Designing a minibinder for Thalassotalea acyl-CoA thioesterase

The target is acyl-CoA thioesterase from Thalassotalea: MTVAEQDWAFFGRRLVQTGNLNHNDTLFGGTMLAWIDEEIYIYAKCQLGNKDDMTMVTARFGEINFRAAAFKGNIIEFGMKTKNLGRTSITVDVLVRNKSTHSVICEVHDVTFVCVDPETMKPIPHGCLPEN

The starting binder is: GASFTLRFDGAMPNELEQLAIIKANLEEVPPENRPQAKEILKFIIGVLSDASKERLSARVDEIEAELRAQ

The predicted pose of the binder on its target:
Amino acid sequence: MTVAEQDWAFFGRRLVQTGNLNHNDTLFGGTMLAWIDEEIYIYAKCQLGNKDDMTMVTARFGEINFRAAAFKGNIIEFGMKTKNLGRTSITVDVLVRNKSTHSVICEVHDVTFVCVDPETMKPIPHGCLPEN
Amino acid sequence: GASFTLRFDGAMPNELEQLAIIKANLEEVPPENRPQAKEILKFIIGVLSDASKERLSARVDEIEAELRAQ
Repeated sequence: MTVAEQDWAFFGRRLVQTGNLNHNDTLFGGTMLAWIDEEIYIYAKCQLGNKDDMTMVTARFGEINFRAAAFKGNIIEFGMKTKNLGRTSITVDVLVRNKSTHSVICEVHDVTFVCVDPETMKPIPHGCLPEN
Repeated sequence: GASFTLRFDGAMPNELEQLAIIKANLEEVPPENRPQAKEILKFIIGVLSDASKERLSARVDEIEAELRAQ
């Protein structure tokens, strides 16, 4: 779990391949979001201790900024940053960029996951709040 | 293409609020970006909602078509 920059953790990467492209030869926005959803869930779960019996639901997306297209052969990387820890929640920002040029492709702000009881779907404490 | 932004108010607990957010976002997005924006809206609503993804997806398509006709 190496952090590439002081503020952003870059753990996930994807190669943009022919099957990922729309008819304009750019990465499908839906494919990119599916990758973001997976990568951010992994990041959030690991920040909260990665317990196999932990269930999280996505409670909120704040804002999504689309800055640039991605093309076949690009390697894109997913930067993650914990913005806030609540008693039952974690809020994360996402930066998607071209790995070689650092050009920003997409920014996602204020993605909030809530830990829930899998039977009741009620929020439960994740137990990871710092004492102070 | 041109960059664009999608914004979601805090919670979207019911279909009426979800449809309002869909319409507001599509109205703000340049017409040339609306096909991509609607795919993204369908995805986000499906992640956040207990409502039928297919029914909301159909409403996204209808709202986009109405905006295009203006």

All structures and binding outcomes here are computed predictions, with no measurements behind them.

1. Does Q36M gain or lose affinity relative to the starting binder? Prediction: It gains, and the change is kept. In the binder's second helix, Q36 only grazes target G29 and F66, whereas methionine rests against both. A flexible, nonpolar side chain probably suits that aromatic ring better than a polar amide does.

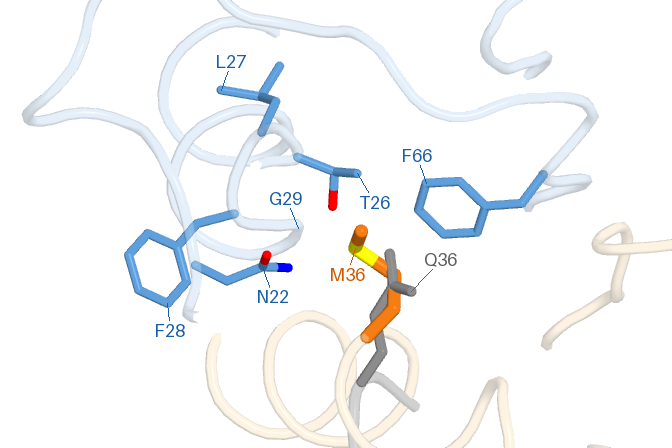
Q36M near target G29 and F66, with the old side chain in gray, the new one in orange and target residues in blue. In every panel, a dashed line is a polar contact in that particular model; only those that persist from model to model count as bonds in the text.

2. Is L6Y/M36R/L48S at least as good as the best design so far? Prediction: No, it falls far short. Beforehand, binder L6 pairs its backbone with target I64, M36 touches target G29 and F66, and L48 lies against target T58, R60 and F61. The candidate cannot be placed reliably, so blaming the loss of nonpolar packing is only an inference.

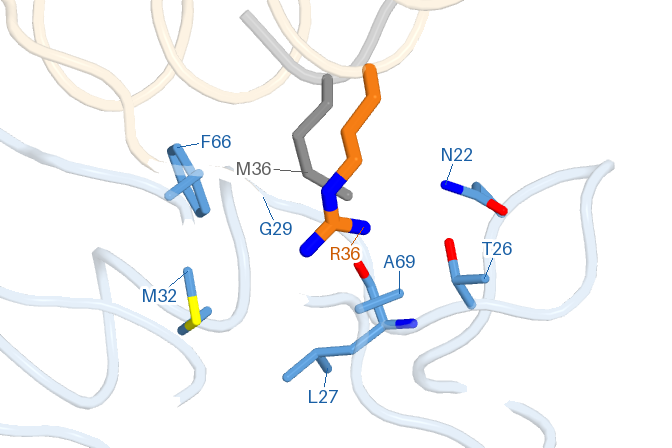
M36R near target G29, M32 and F66, with the candidate laid onto the earlier design's pose.

3. True or false: S3R/T5A/P35A/L48R favors binding over the best design so far. Prediction: False; it strongly disfavors binding. No dependable bound structure emerges. Possible costs include a positive charge beside target R67, the loss of binder T5's hydrogen bond to target N65, and a charged replacement for binder L48. Binder P35 has no lasting contact to lose.

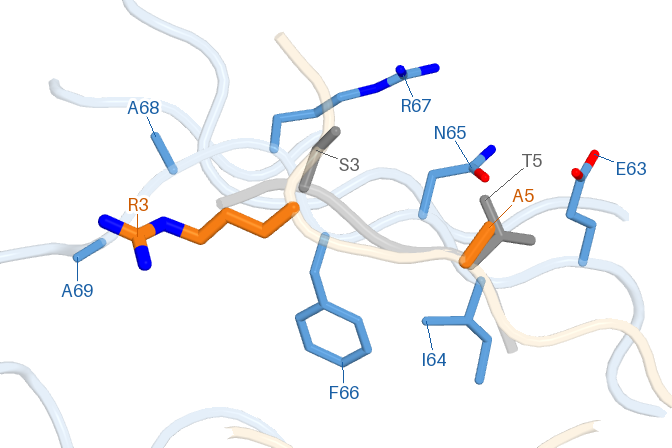
S3R and T5A beside target E63, N65 and R67.

4. Does S3E/F8L raise or lower affinity? Prediction: It lowers it. In the best design so far, loop residue S3 touches target R67, while F8 sits against target F61 and I64 and bonds to target G62's backbone. The candidate's placement is uncertain, so its contacts cannot show which change matters.

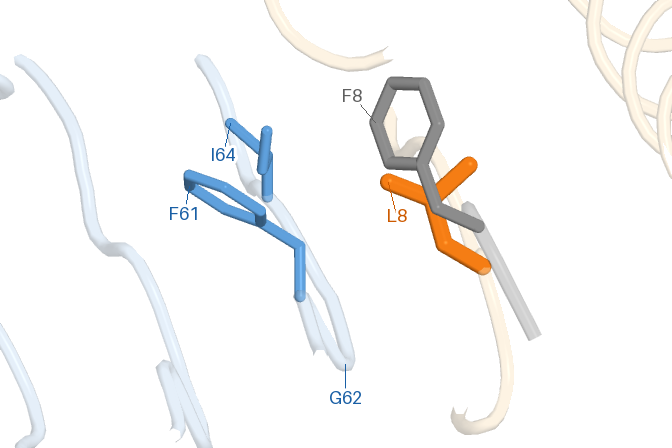
F8L beside target F61, G62 and I64.

5. Does A2N/S3E/D50P clear the bar set by the best design so far? Prediction: Yes, by a wide margin, and all three loop changes carry forward. Binder E3 keeps serine's contact with target R67 and brings a complementary charge. Binder N2 now brushes target F66, while position 50 still has no steady contact. Elsewhere, binder R7 meets target E63 and binder V47 meets target F61. Charge pairing may help, but no change is tested alone.

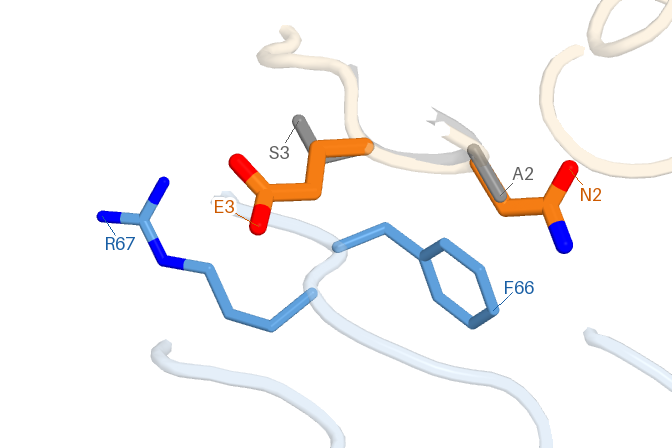
S3E and A2N near target F66 and R67.

6. True or false: D9G/A20R/I40M improves on the best design so far. Prediction: True, and the set is kept. Binder G9 lightly touches target R60 and G62, where aspartate has no steady contact. Binder M40 covers target G29 and L33 just as isoleucine does, position 20 stays off the interface, and M36 loses its contact with target G29. These contacts do not readily explain the gain.

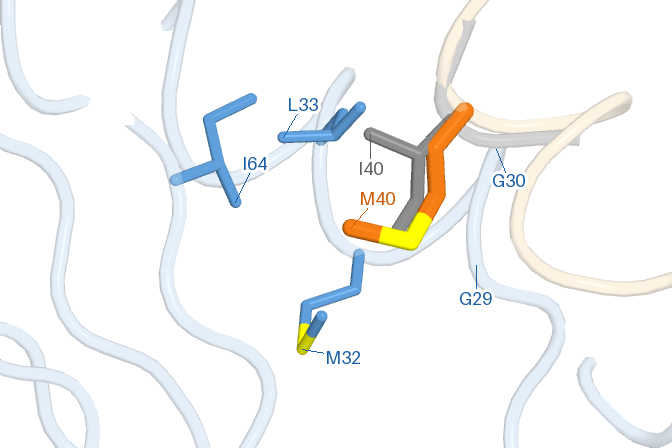
I40M near target G29, L33 and I64.

7. Does F4Y/F8L/F43L gain or lose affinity against the best design so far? Prediction: It loses a great deal. Binder Y4 preserves both backbone pairing and packing with target F66. Binder L8 keeps its backbone bond but packs only against target F61, and L43 trades target A34 and D37 for G30 while retaining L33. The smaller side chains may cover too little surface together, despite new contacts elsewhere.

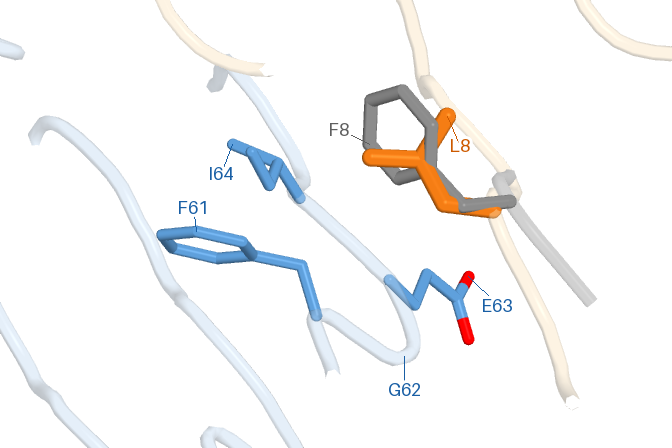
F8L alongside target F61 through I64.

8. Does M40V/F43Q/E64V measure up to the best design so far? Prediction: No, it falls short. Binder V40 adds contact with target F66, but Q43 gives up target A34 and D37, and the salt bridge from binder E3 to target R67 disappears. Binder position 64, in the third helix, stays off the interface. Losing the ring at binder position 43 is a plausible but unproven cause.

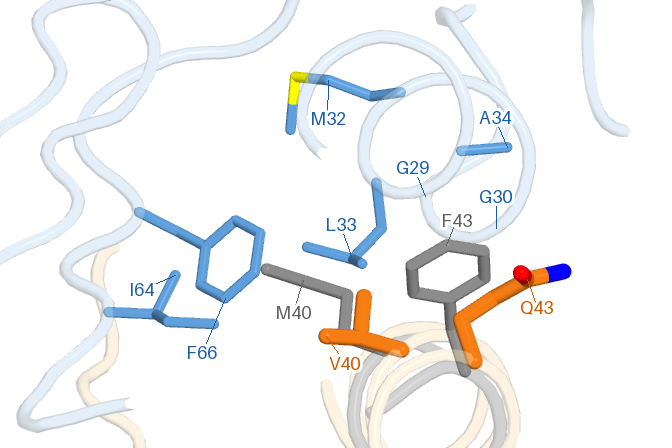
M40V and F43Q near target G30, L33, A34 and F66.

9. True or false: L6F favors binding relative to the best design so far. Prediction: False; it disfavors binding. This binder strand residue keeps its backbone hydrogen bond to target I64, and the ring adds packing there. The contacts leave the loss unexplained, a reminder that more contact need not mean a better fit.

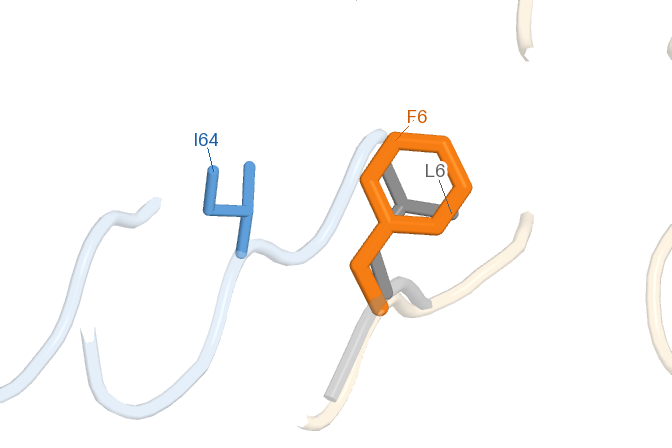
L6F next to target I64.

10. Does F8L/A11S/P13A/Q18W strengthen or weaken binding? Prediction: It strengthens it, giving a new best design so far. Binder L8 retains phenylalanine's packing with target F61 and I64 and its backbone bond to target G62. The other changed residues make no steady contact, but binder L6 now packs against target I64 and binder L48 against target A59. F8L also appears in losing candidates, so its companions evidently matter.

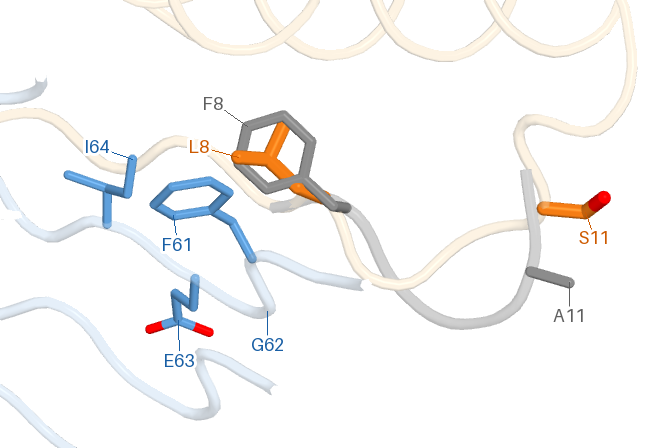
F8L and A11S, shown with target F61, G62 and I64.

11. Can E3K/L8D/F43L match the best design so far? Prediction: No, it falls well below it. Binder K3 forms a salt bridge with target E63 but puts a like charge near target R67, glutamate's former partner. Binder D8 loses leucine's packing and backbone bond, merely grazing target R60, and L43 reaches only target G30. Charge repulsion and lost nonpolar contact probably both contribute.

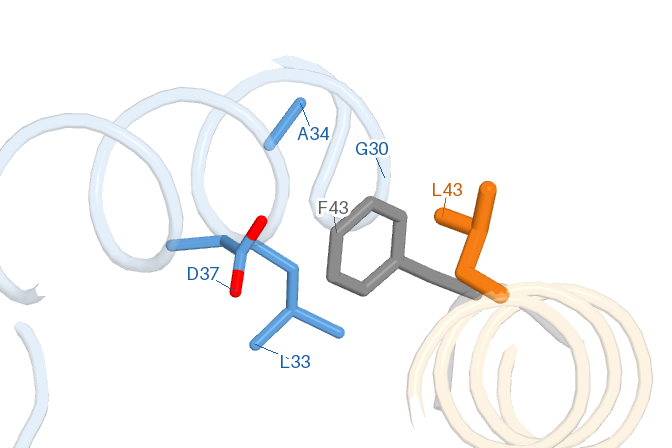
F43L near target G30, L33, A34 and D37.

12. True or false: G9W/M36H/I44V binds more tightly than the best design so far. Prediction: False; binding is much weaker. Binder W9 leans on target R60 but lacks glycine's backbone bond to target G62. Binder H36 keeps target F66 and adds a hydrogen bond to target G29's backbone. The shorter V44 no longer reaches target L33 or I64, and binder E3 loses its salt bridge. The losses appear to outweigh the additions.

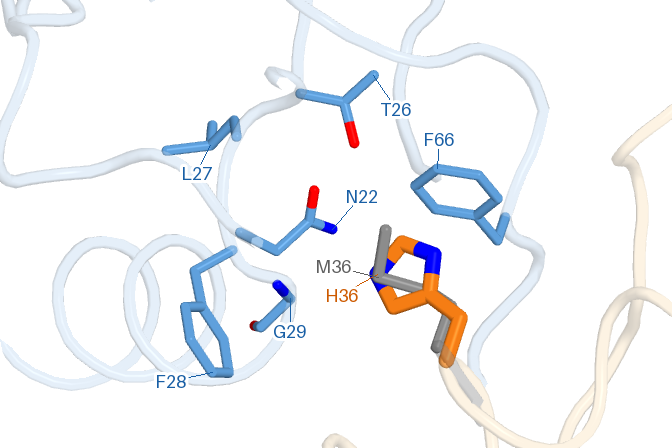
M36H near target F28, G29 and F66.

13. Does affinity rise or fall when the best design so far receives M36S/A37V/F43Y/L48R? Prediction: It falls sharply. Binder Y43 keeps its packing and adds a hydrogen bond to target D37, while V37 makes no steady contact. However, binder S36 lets go of target F66, and R48 only skims target T58 through F61. Weakened packing at both ends of the helix's contact face is a likely reason.

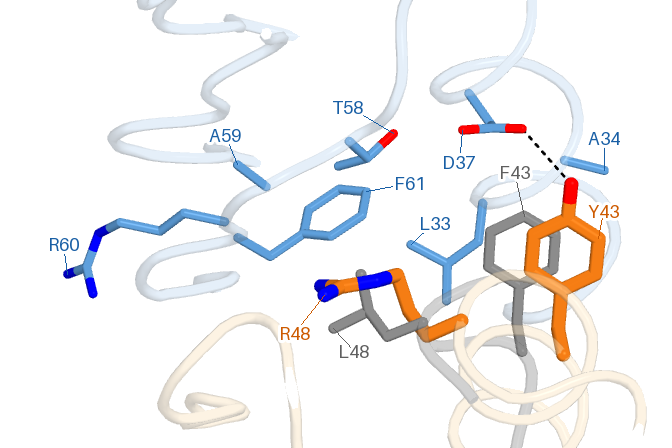
F43Y and L48R with target L33, D37, T58 and F61.

14. Is F4L at least the equal of the best design so far? Prediction: No, it is far worse. Leucine keeps the strand's backbone bond to target F66 but loses the side-chain packing there. Binder L6, M40 and I44 also shed contacts. This change stands alone, so it carries the blame, suggesting that the ring both engages target F66 and helps seat its neighbors.

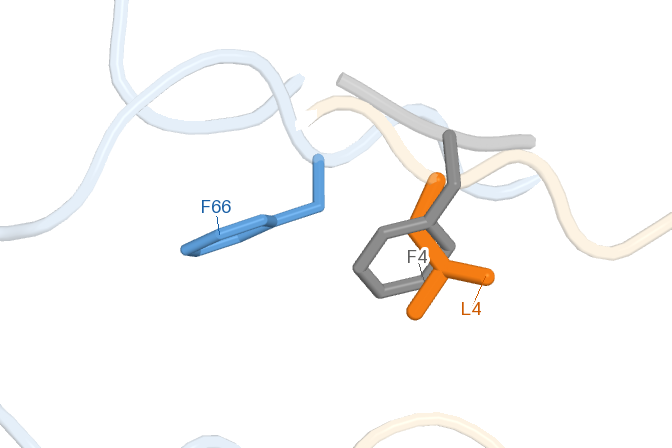
F4L next to target F66.

15. True or false: F4Y/L6V/L8I/I44E favors binding over the best design so far. Prediction: False; it greatly disfavors binding. No trustworthy bound arrangement is found. The original binder residues 4, 6 and 8 pair with the target's strand, and I44 nestles among target L33, F61 and I64. Burying a charge in that oily patch could be costly, though the other changes may contribute.

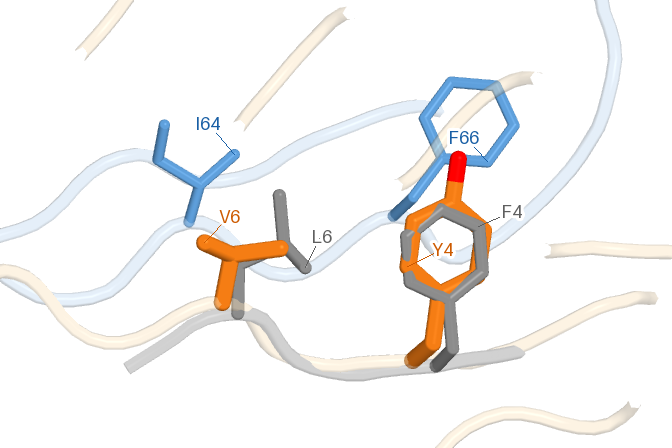
F4Y and L6V beside target I64 and F66.

16. Does N14S/S49M gain or lose affinity relative to the best design so far? Prediction: It gains, and both changes stay. Neither loop position steadily touches the target before or after. New backbone hydrogen bonds nevertheless join binder G9 to target F61 and binder S11 to target A59. The benefit may be indirect, with the loop settling along the target's strand.

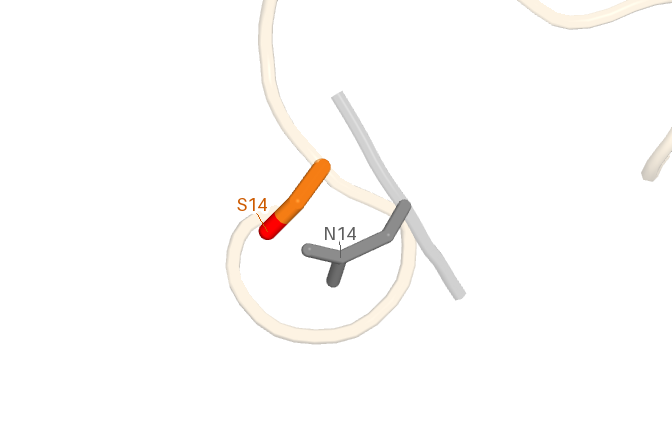
N14S, with no target residue close enough to be drawn.

Candidate 16 is the best overall, predicted to bind far better than the start and with a confidently modelled interface. It combines Q36M, A2N/S3E/D50P, D9G/A20R/I40M, F8L/A11S/P13A/Q18W and N14S/S49M.

Its sequence is: GNEFTLRLGGSMASELEWLRIIKANLEEVPPENRPMAKEMLKFIIGVLMPASKERLSARVDEIEAELRAQ

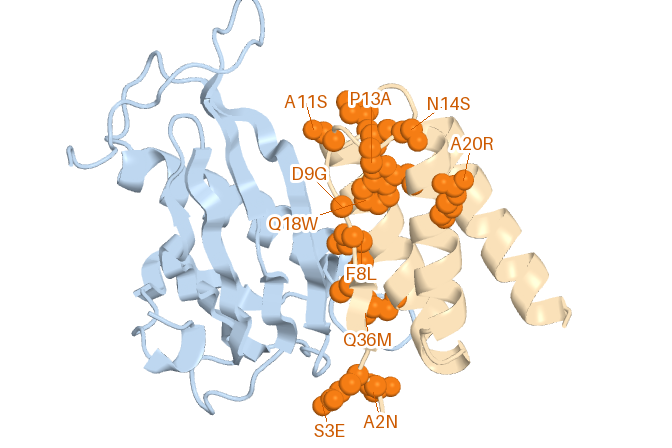
The final complex, with the target in pale blue, the binder in pale orange and side chains that differ from the start as orange spheres.

What does this target want? The predictions favor a binder strand and loop that pair with the target's backbone from A59 to F66, through binder F4, L6, L8, G9 and S11. Single changes support phenylalanine over leucine at binder position 4, and leucine over phenylalanine at 6. Position 8 accommodates either of those nonpolar side chains. Nearby, an acidic binder E3 complements target R67, and binder T5 hydrogen-bonds to target N65.

The predictions also favor a largely nonpolar face on the binder's second helix: M36 and M40 against target G29 and F66, aromatic F43 over target L33, A34 and D37, I44 among target L33, F61 and I64, and V47 and L48 by target T58. They argue against removing the ring at binder position 4. Less certainly, because the changes come in groups, they argue against removing the ring at 43, placing a positive charge at 3, or putting charged or small polar side chains at 8, 36, 44 or 48.